# Fitting a minibinder to a helix of FliJ

A helix offers a binder no deep pocket, and this site on FliJ, a flagellar export protein from Pseudomonadota, posed a further chemical problem. Its small nonpolar patches of alanine, valine, leucine and glycine lay among long, positively charged arginines and lysines. A binder had to cover the nonpolar surface while leaving those charges either paired or exposed to water.

Target sequence: MSLKPKSWRRVHAVRDAQVKLAIGVAANAMRNEATLMNNAERLKKLRDGAFEAAHCQNGAALHAQLELAQRLIRADGEINAALVRARQHLAQVERQRTAAYIDRETTSRLLDRAIAHADDTADRKAARLPIRRRNRKGTEE

Starting minibinder, 63 residues: SNLSDFEILEIADNATVPEVAAGLGRVVAEKAEESDPEVVEQILQDIAELIEEEEAEEAAEAQ

Predicted starting complex, target first:
């Protein structure tokens, strides 16, 4: 690939934006899963409490309490299905985040190589001029 | 090659500075709703800085 440093900088900007967006998307997905986990735990406690209360009742009170418990069972099933979907979505966006990180790292390496190539080319052009007497600058000890 | 590769190469090879800004805006718009608003704002600031740098480079090269 023979793109110039300016062109690779542009590609890196695209990849960097994609990484930052993916981080934000993953953060939102984690918050959604956490909310669903908390709600599922609260709903489970309500369901278990409704069954416990039903054991202490009879007659019309028992029928009302069992109807409440049945509605809580349905809601529990619905929220756990939503939690499964939220976990699948989080896994997907985490994979996308990882892929975006890899793409940006690859572009960063290509950008660095393009800069080094441009610097080397400039040094070679400067070296074809008549050589000025070099001062004794030496390398660091 | 596929369309995402072509889009990236268009930004890299053929775009004017305003076209780079528009292309980066489209990248942000694709995911902005799903992402954190604070992150989106930071990305837009980063884009503005890149555009300013390229405008300065073009001005220097034109002299």

All structures and binding outcomes described here came from computational prediction, and none was measured. Each variant was made from, and compared with, the best design so far, called the baseline.

The starting binder laid three helices against FliJ. On helix 1, I8, I11 and A12 met target V11, V14 and S7, respectively. Helix 2 followed the target from R10 to N28, and the next loop placed binder S35 and D36 near target N28 and R31. Helix 3 ran back along the site, pairing its acidic side chains with target K20, R10, R9 and K6.

## Trial 1: D13G/A32L

The binder was altered by D13G/A32L, and its predicted grip on the target was greatly loosened. Binder D13, on helix 1, had only grazed target L3 and S7, while A32, on helix 2, had made no lasting contact. The variant could not be placed reliably on FliJ.

Such sparse contacts did not explain the loss. Glycine may have destabilized helix 1, or leucine may have crowded the binder's own fold, but the two effects were not separated. Neither mutation was kept.

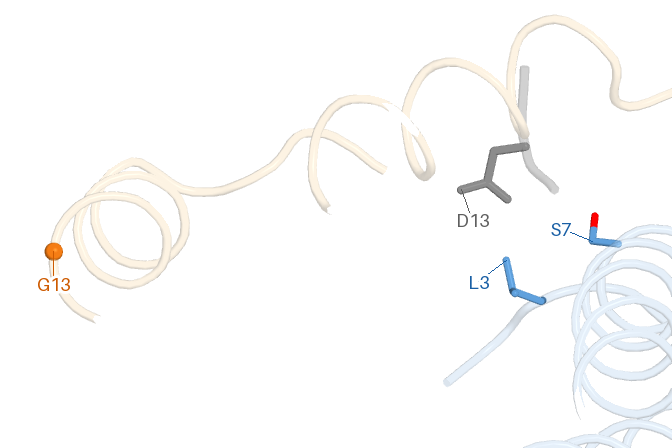
Binder D13G, laid onto the earlier design's pose near target L3 and S7, with the old side chain in gray, the new residue in orange and target residues in blue. Throughout, dashed lines are the polar contacts of just the one model drawn; the text follows the consensus of the predictions, so the two can differ.

## Trial 2: A12N/D46W

For the A12N/D46W variant, predicted affinity fell far below the baseline. Binder A12 had rested against target S7, and D46, on helix 3, had formed a salt bridge with target K20. No dependable binding arrangement emerged after the change.

Asparagine is polar and favors a helix much less than alanine does, whereas tryptophan puts a bulky ring in place of a small charged group. Either could have been responsible, and the baseline stayed unchanged.

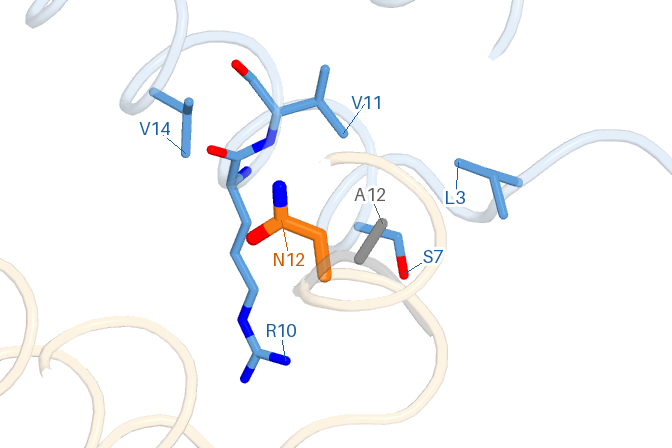
Binder A12N beside target L3, S7, R10, V11 and V14.

## Trial 3: D13E/D46T

As for D13E/D46T, the binder ended up binding far worse in the prediction. The light contact of binder D13 with target L3 and S7 and the salt bridge from binder D46 to target K20 gave way to an uncertain complex.

Glutamate preserved the charge at position 13 but extended it by one carbon. Threonine, short and branched near the backbone, may have strained helix 3 or failed to reach the target lysine. The cause remained unresolved, and the pair was dropped.

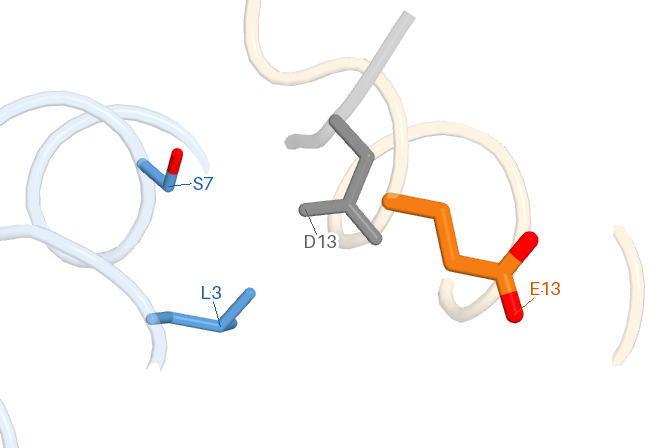
Binder D13E, laid onto the earlier design's pose, with target L3 and S7.

## Trial 4: I43V

I43V yielded a binder predicted to grip the target more firmly than the baseline. On helix 3, isoleucine had nestled against target A17, K20 and L21, and valine met the same residues. Elsewhere, binder D36 settled against target G24, while binder E57 lost its salt bridge to target R9.

Valine retains the branched, nonpolar character of isoleucine with one carbon fewer. The smaller group may have allowed this end of the binder to sit closer to FliJ. I43V entered the baseline.

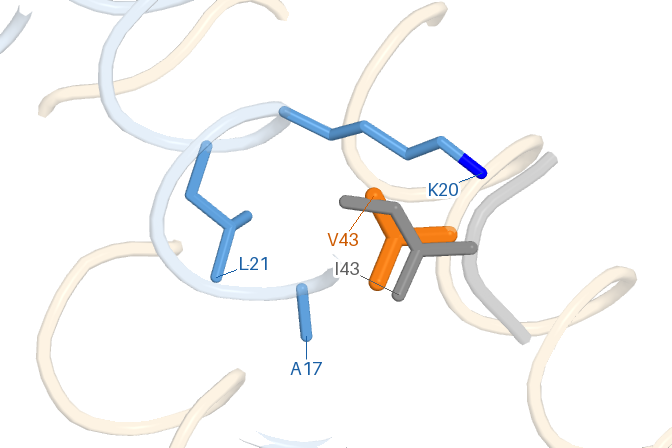
Binder I43V with target A17, K20 and L21.

## Trial 5: I8D/S35L

In simulations of the complex, the I8D/S35L variant was predicted to bind much less favorably than the baseline. Binder I8 had covered target V11 and V14. In the loop, binder S35 had hydrogen-bonded to the backbone of target L21 and, through its own backbone, to target N28. The variant found no well-defined position.

Both mutations had plausible costs: aspartate brought a charge to a nonpolar patch, and leucine replaced a small hydroxyl-bearing side chain with a larger hydrocarbon. Their shares were unknown, and both were discarded.

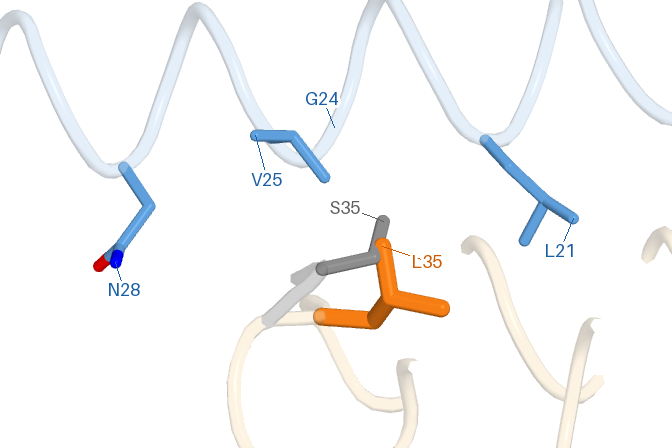
Binder S35L among target L21, G24, V25 and N28.

## Trial 6: E54Y

The single mutation E54Y sharply loosened the binder's modelled grip. E54, on helix 3, had formed a salt bridge with target R10, and with tyrosine there the complex could no longer be predicted with confidence.

Although an aromatic ring can lie against arginine, it cannot balance the charge as a carboxylate does. The result suggested that this charge pair helped to anchor helix 3, though the ring's bulk may also have mattered. Glutamate was retained.

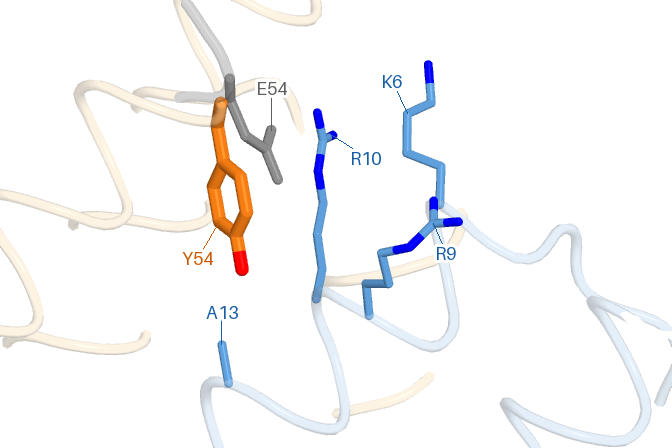
Binder E54Y near target K6, R9, R10 and A13.

## Trial 7: S35H

For the S35H variant, computed affinity fell steeply relative to the baseline. The binder's serine had made hydrogen bonds to the target's L21 backbone and to N28, whereas histidine left no trustworthy complex to inspect.

This time the loop mutation stood alone. Histidine can form hydrogen bonds, so the likely difficulty was fitting its ring so near the target backbone. Similar crowding could have affected leucine in trial 5. Serine stayed.

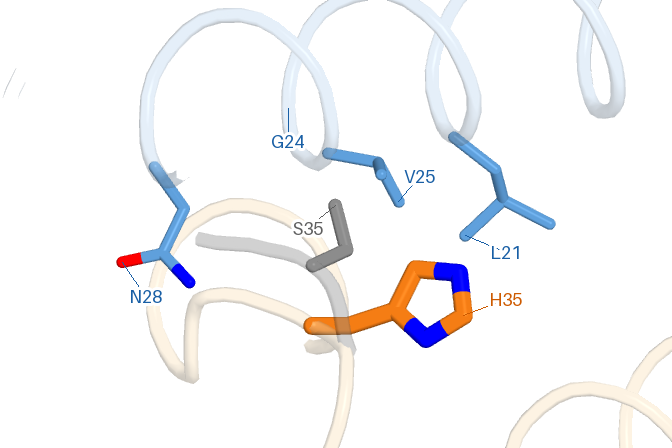
Binder S35H with target L21, G24, V25 and N28.

## Trial 8: K31T

As for K31T, the binder was predicted to bind about as well as before. Lysine at this helix 2 position had leaned on target L21, and threonine did likewise.

A leucine offers no partner for a charge, so the contact probably depended on the lysine's hydrocarbon stem, for which threonine's methyl group could substitute. With no clear advantage, K31T was not carried forward.

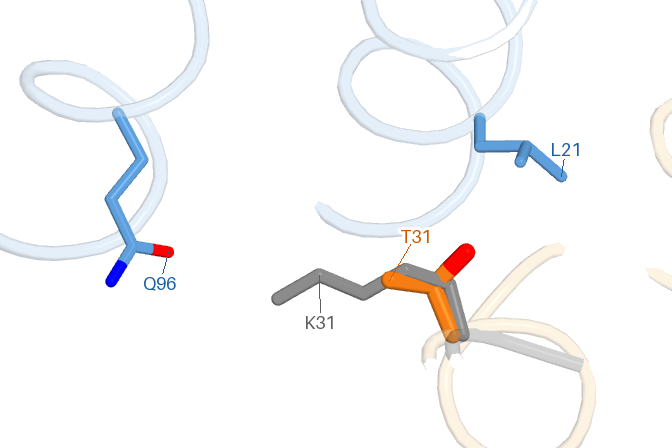
Binder K31T with target L21 and Q96.

## Trial 9: L3Y/P18A

L3Y/P18A yielded a binder expected to hold the target about as firmly as the baseline did. Neither binder L3, in the opening loop, nor P18, on helix 2, had touched FliJ consistently. Tyrosine just brushed target R15, alanine stayed clear, and binder D13 gained a contact with target L3.

Both mutated positions appeared too peripheral for these substitutions to matter. The baseline was unchanged.

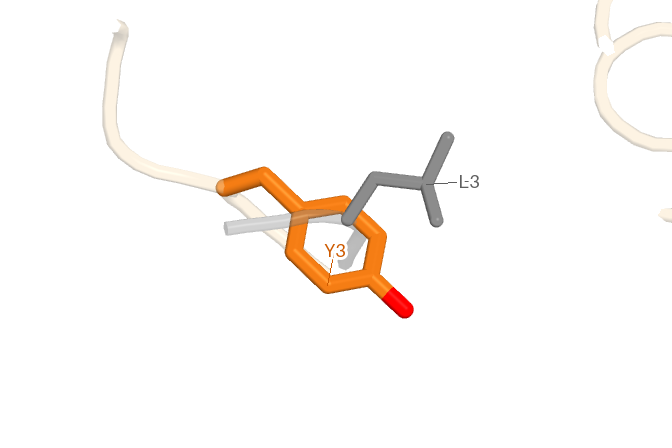
Binder L3Y, with no target residue close enough to be drawn.

## Trial 10: L50F

In the simulated complex, the L50F variant was predicted to bind more favorably than the baseline. Leucine on helix 3 had scarcely reached target A13, but phenylalanine lay against target R9, R10 and A13.

A small alanine leaves room on a helix surface, and neighboring arginines can line that space with their long side chains. The broad ring probably filled it more completely than leucine had. L50F joined I43V in the baseline.

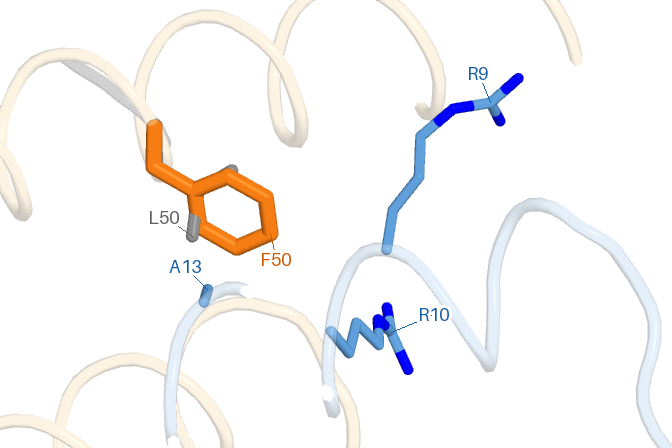
Binder L50F with target R9, R10 and A13.

## Trial 11: E57F

The binder was altered by E57F, which left its predicted grip much as it was. E57, farther along helix 3, had no persistent partner in this baseline, while phenylalanine rested on target R9. Binder L9 also gained contacts with target L3, W8 and V11.

However, binder A12 lost its backbone hydrogen bond to target S7, and binder E54 lost its packing against target R10. The gains and losses may have cancelled, and E57F was set aside.

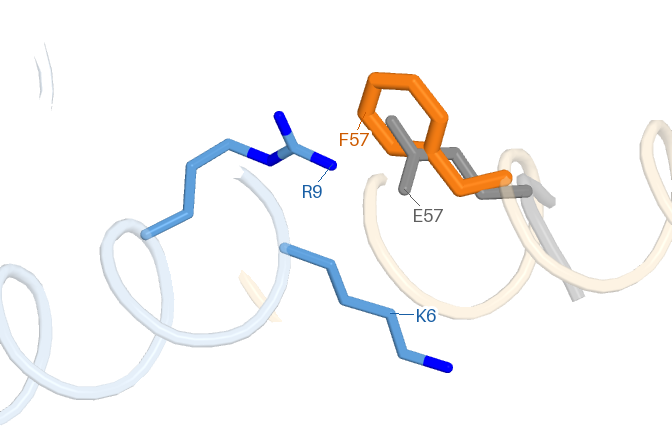
Binder E57F near target K6 and R9.

## Trial 12: A12L/G23F

For the A12L/G23F variant, predicted affinity rose above the baseline. Binder A12 had touched target S7 and made a backbone hydrogen bond to it; leucine made both kinds of contact with target R10 instead. On helix 2, G23 had lacked a steady partner, whereas phenylalanine reached target V14.

The binder's amino-terminal end also became more engaged. Its N2 hydrogen-bonded to target D103, its L3 backbone bonded to target R15, and its D5 lay against target W8. The larger nonpolar side chains plausibly filled spare space, and replacing glycine may have steadied helix 2. Neither mutation could be credited alone, and both entered the baseline.

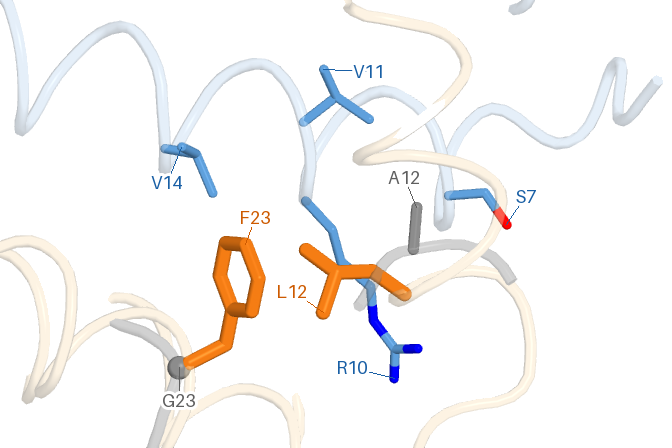
Binder A12L/G23F with target S7, R10, V11 and V14.

## Trial 13: F23Y/E58D

With F23Y/E58D, the modelled binder ended up binding about as well as before. Tyrosine preserved the ring's contact with target V14. Binder E58, on helix 3, had no stable contact in this baseline, but aspartate formed a salt bridge with target K6. Binder D5 also gained packing against target T107.

Exposed salt bridges often contribute little because water competes for both charges, which may explain the level result. The pair was not adopted.

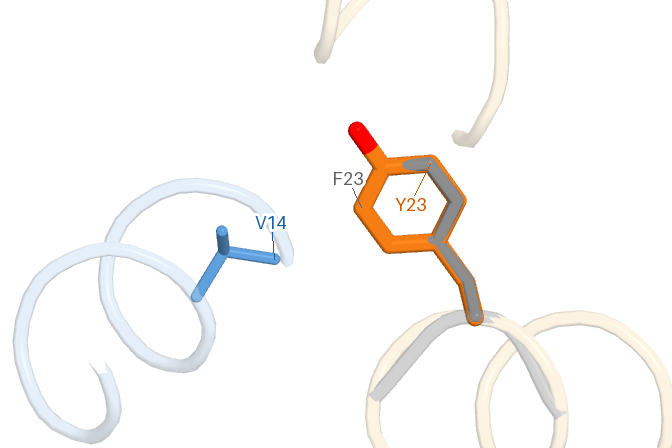
Binder F23Y beside target V14.

## Trial 14: D36N

D36N yielded a binder whose computed grip roughly matched the baseline. In the binder's loop, aspartate had sat against target G24, shared a backbone hydrogen bond with it, and formed a salt bridge with target R31. Asparagine only skimmed target G24, N28 and R31. Binder S35 also lost its packing against target G24 and its hydrogen bond to the backbone of target V25.

The contacts did not explain why these losses cost so little. Aspartate remained in the baseline.

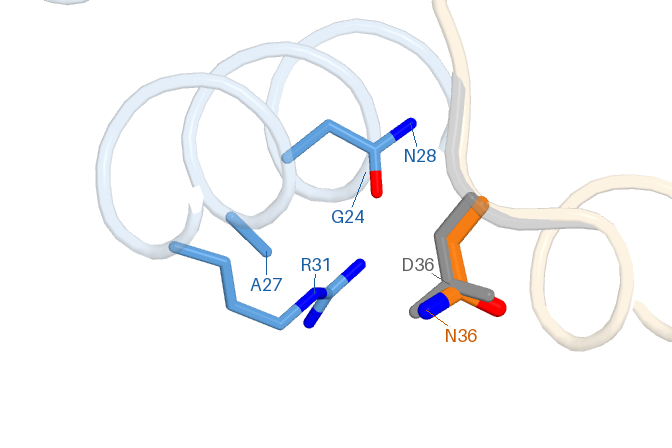
Binder D36N with target G24, A27, N28 and R31.

## Trial 15: D5H

In simulations, the D5H variant was predicted to bind about as favorably as the baseline. Aspartate on helix 1 had touched target W8, V11 and L110, paired with target R15 and hydrogen-bonded to target T107. Histidine kept only the contacts with W8 and L110.

Its ring may have suited those nonpolar neighbors well enough to offset the missing polar bonds, or those bonds may have been worth little. D5H was not kept.

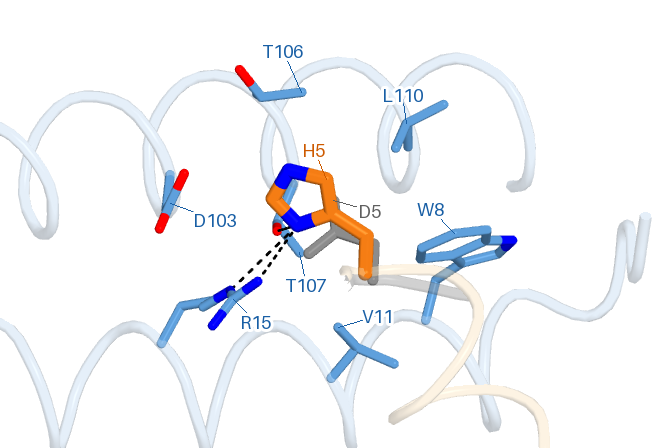
Binder D5H among target W8, V11, R15, D103, T106, T107 and L110.

## Trial 16: L3W/D46Q

The binder was altered by L3W/D46Q, and its expected grip stayed essentially the same. Binder position 3 kept its hydrogen bond to target R15, as suited a bond made through the backbone. Glutamine replaced the salt bridge to target K20 with a hydrogen bond and packing, while binder N2 lost its bond to target D103.

A flexible, neutral polar side chain thus seemed an adequate partner for the lysine, at least in this variant. Neither mutation was carried forward.

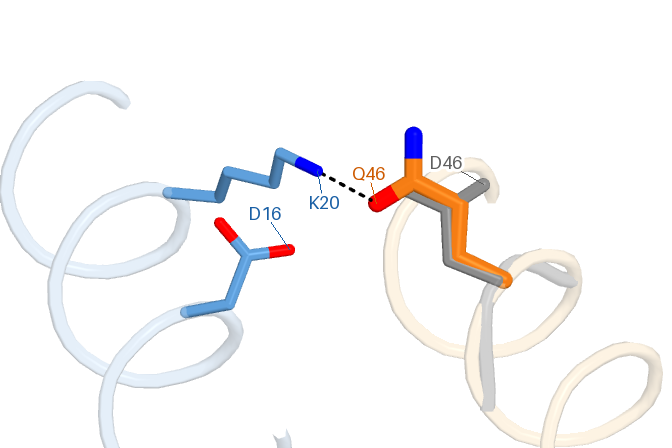
Binder D46Q near target D16 and K20.

## The final design: A12L/G23F/I43V/L50F

The best design was the baseline established in trial 12, which was predicted to bind far better than the starting minibinder.

Final sequence: SNLSDFEILEILDNATVPEVAAFLGRVVAEKAEESDPEVVEQVLQDIAEFIEEEEAEEAAEAQ

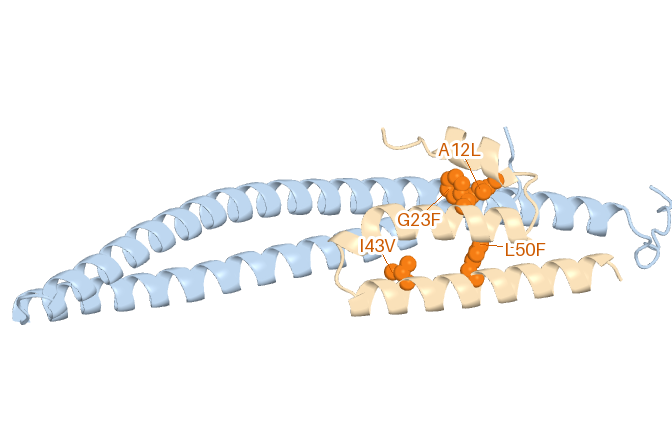
The whole final complex, with FliJ in pale blue, the binder in pale orange and the side chains of A12L/G23F/I43V/L50F as orange spheres.

## What FliJ asked of a binder

The predictions favored nonpolar side chains sized to each part of the target helix. Compact valine at binder position 43 suited target A17, K20 and L21, while phenylalanine at 50 suited target R9, R10 and A13. Leucine at 12 and an aromatic ring at 23 were favored together, covering target R10 and V14 alongside binder I8, V20 and L24.

Among polar residues, the clearest preferences were for a small serine at binder position 35, close to the target backbone, and glutamate at 54, opposite target R10. Salt bridges from binder positions 5, 36, 46 and 58 appeared less important, and positions 3, 18, 31 and 57 tolerated the substitutions tried.

The predictions argued against a bulky residue at binder position 35 and against exchanging the acid at 54 for tyrosine. They also counselled caution over aspartate at 8, asparagine at 12, glycine or glutamate at 13, leucine at 32, and tryptophan or threonine at 46, although each of these was tested only as part of a pair.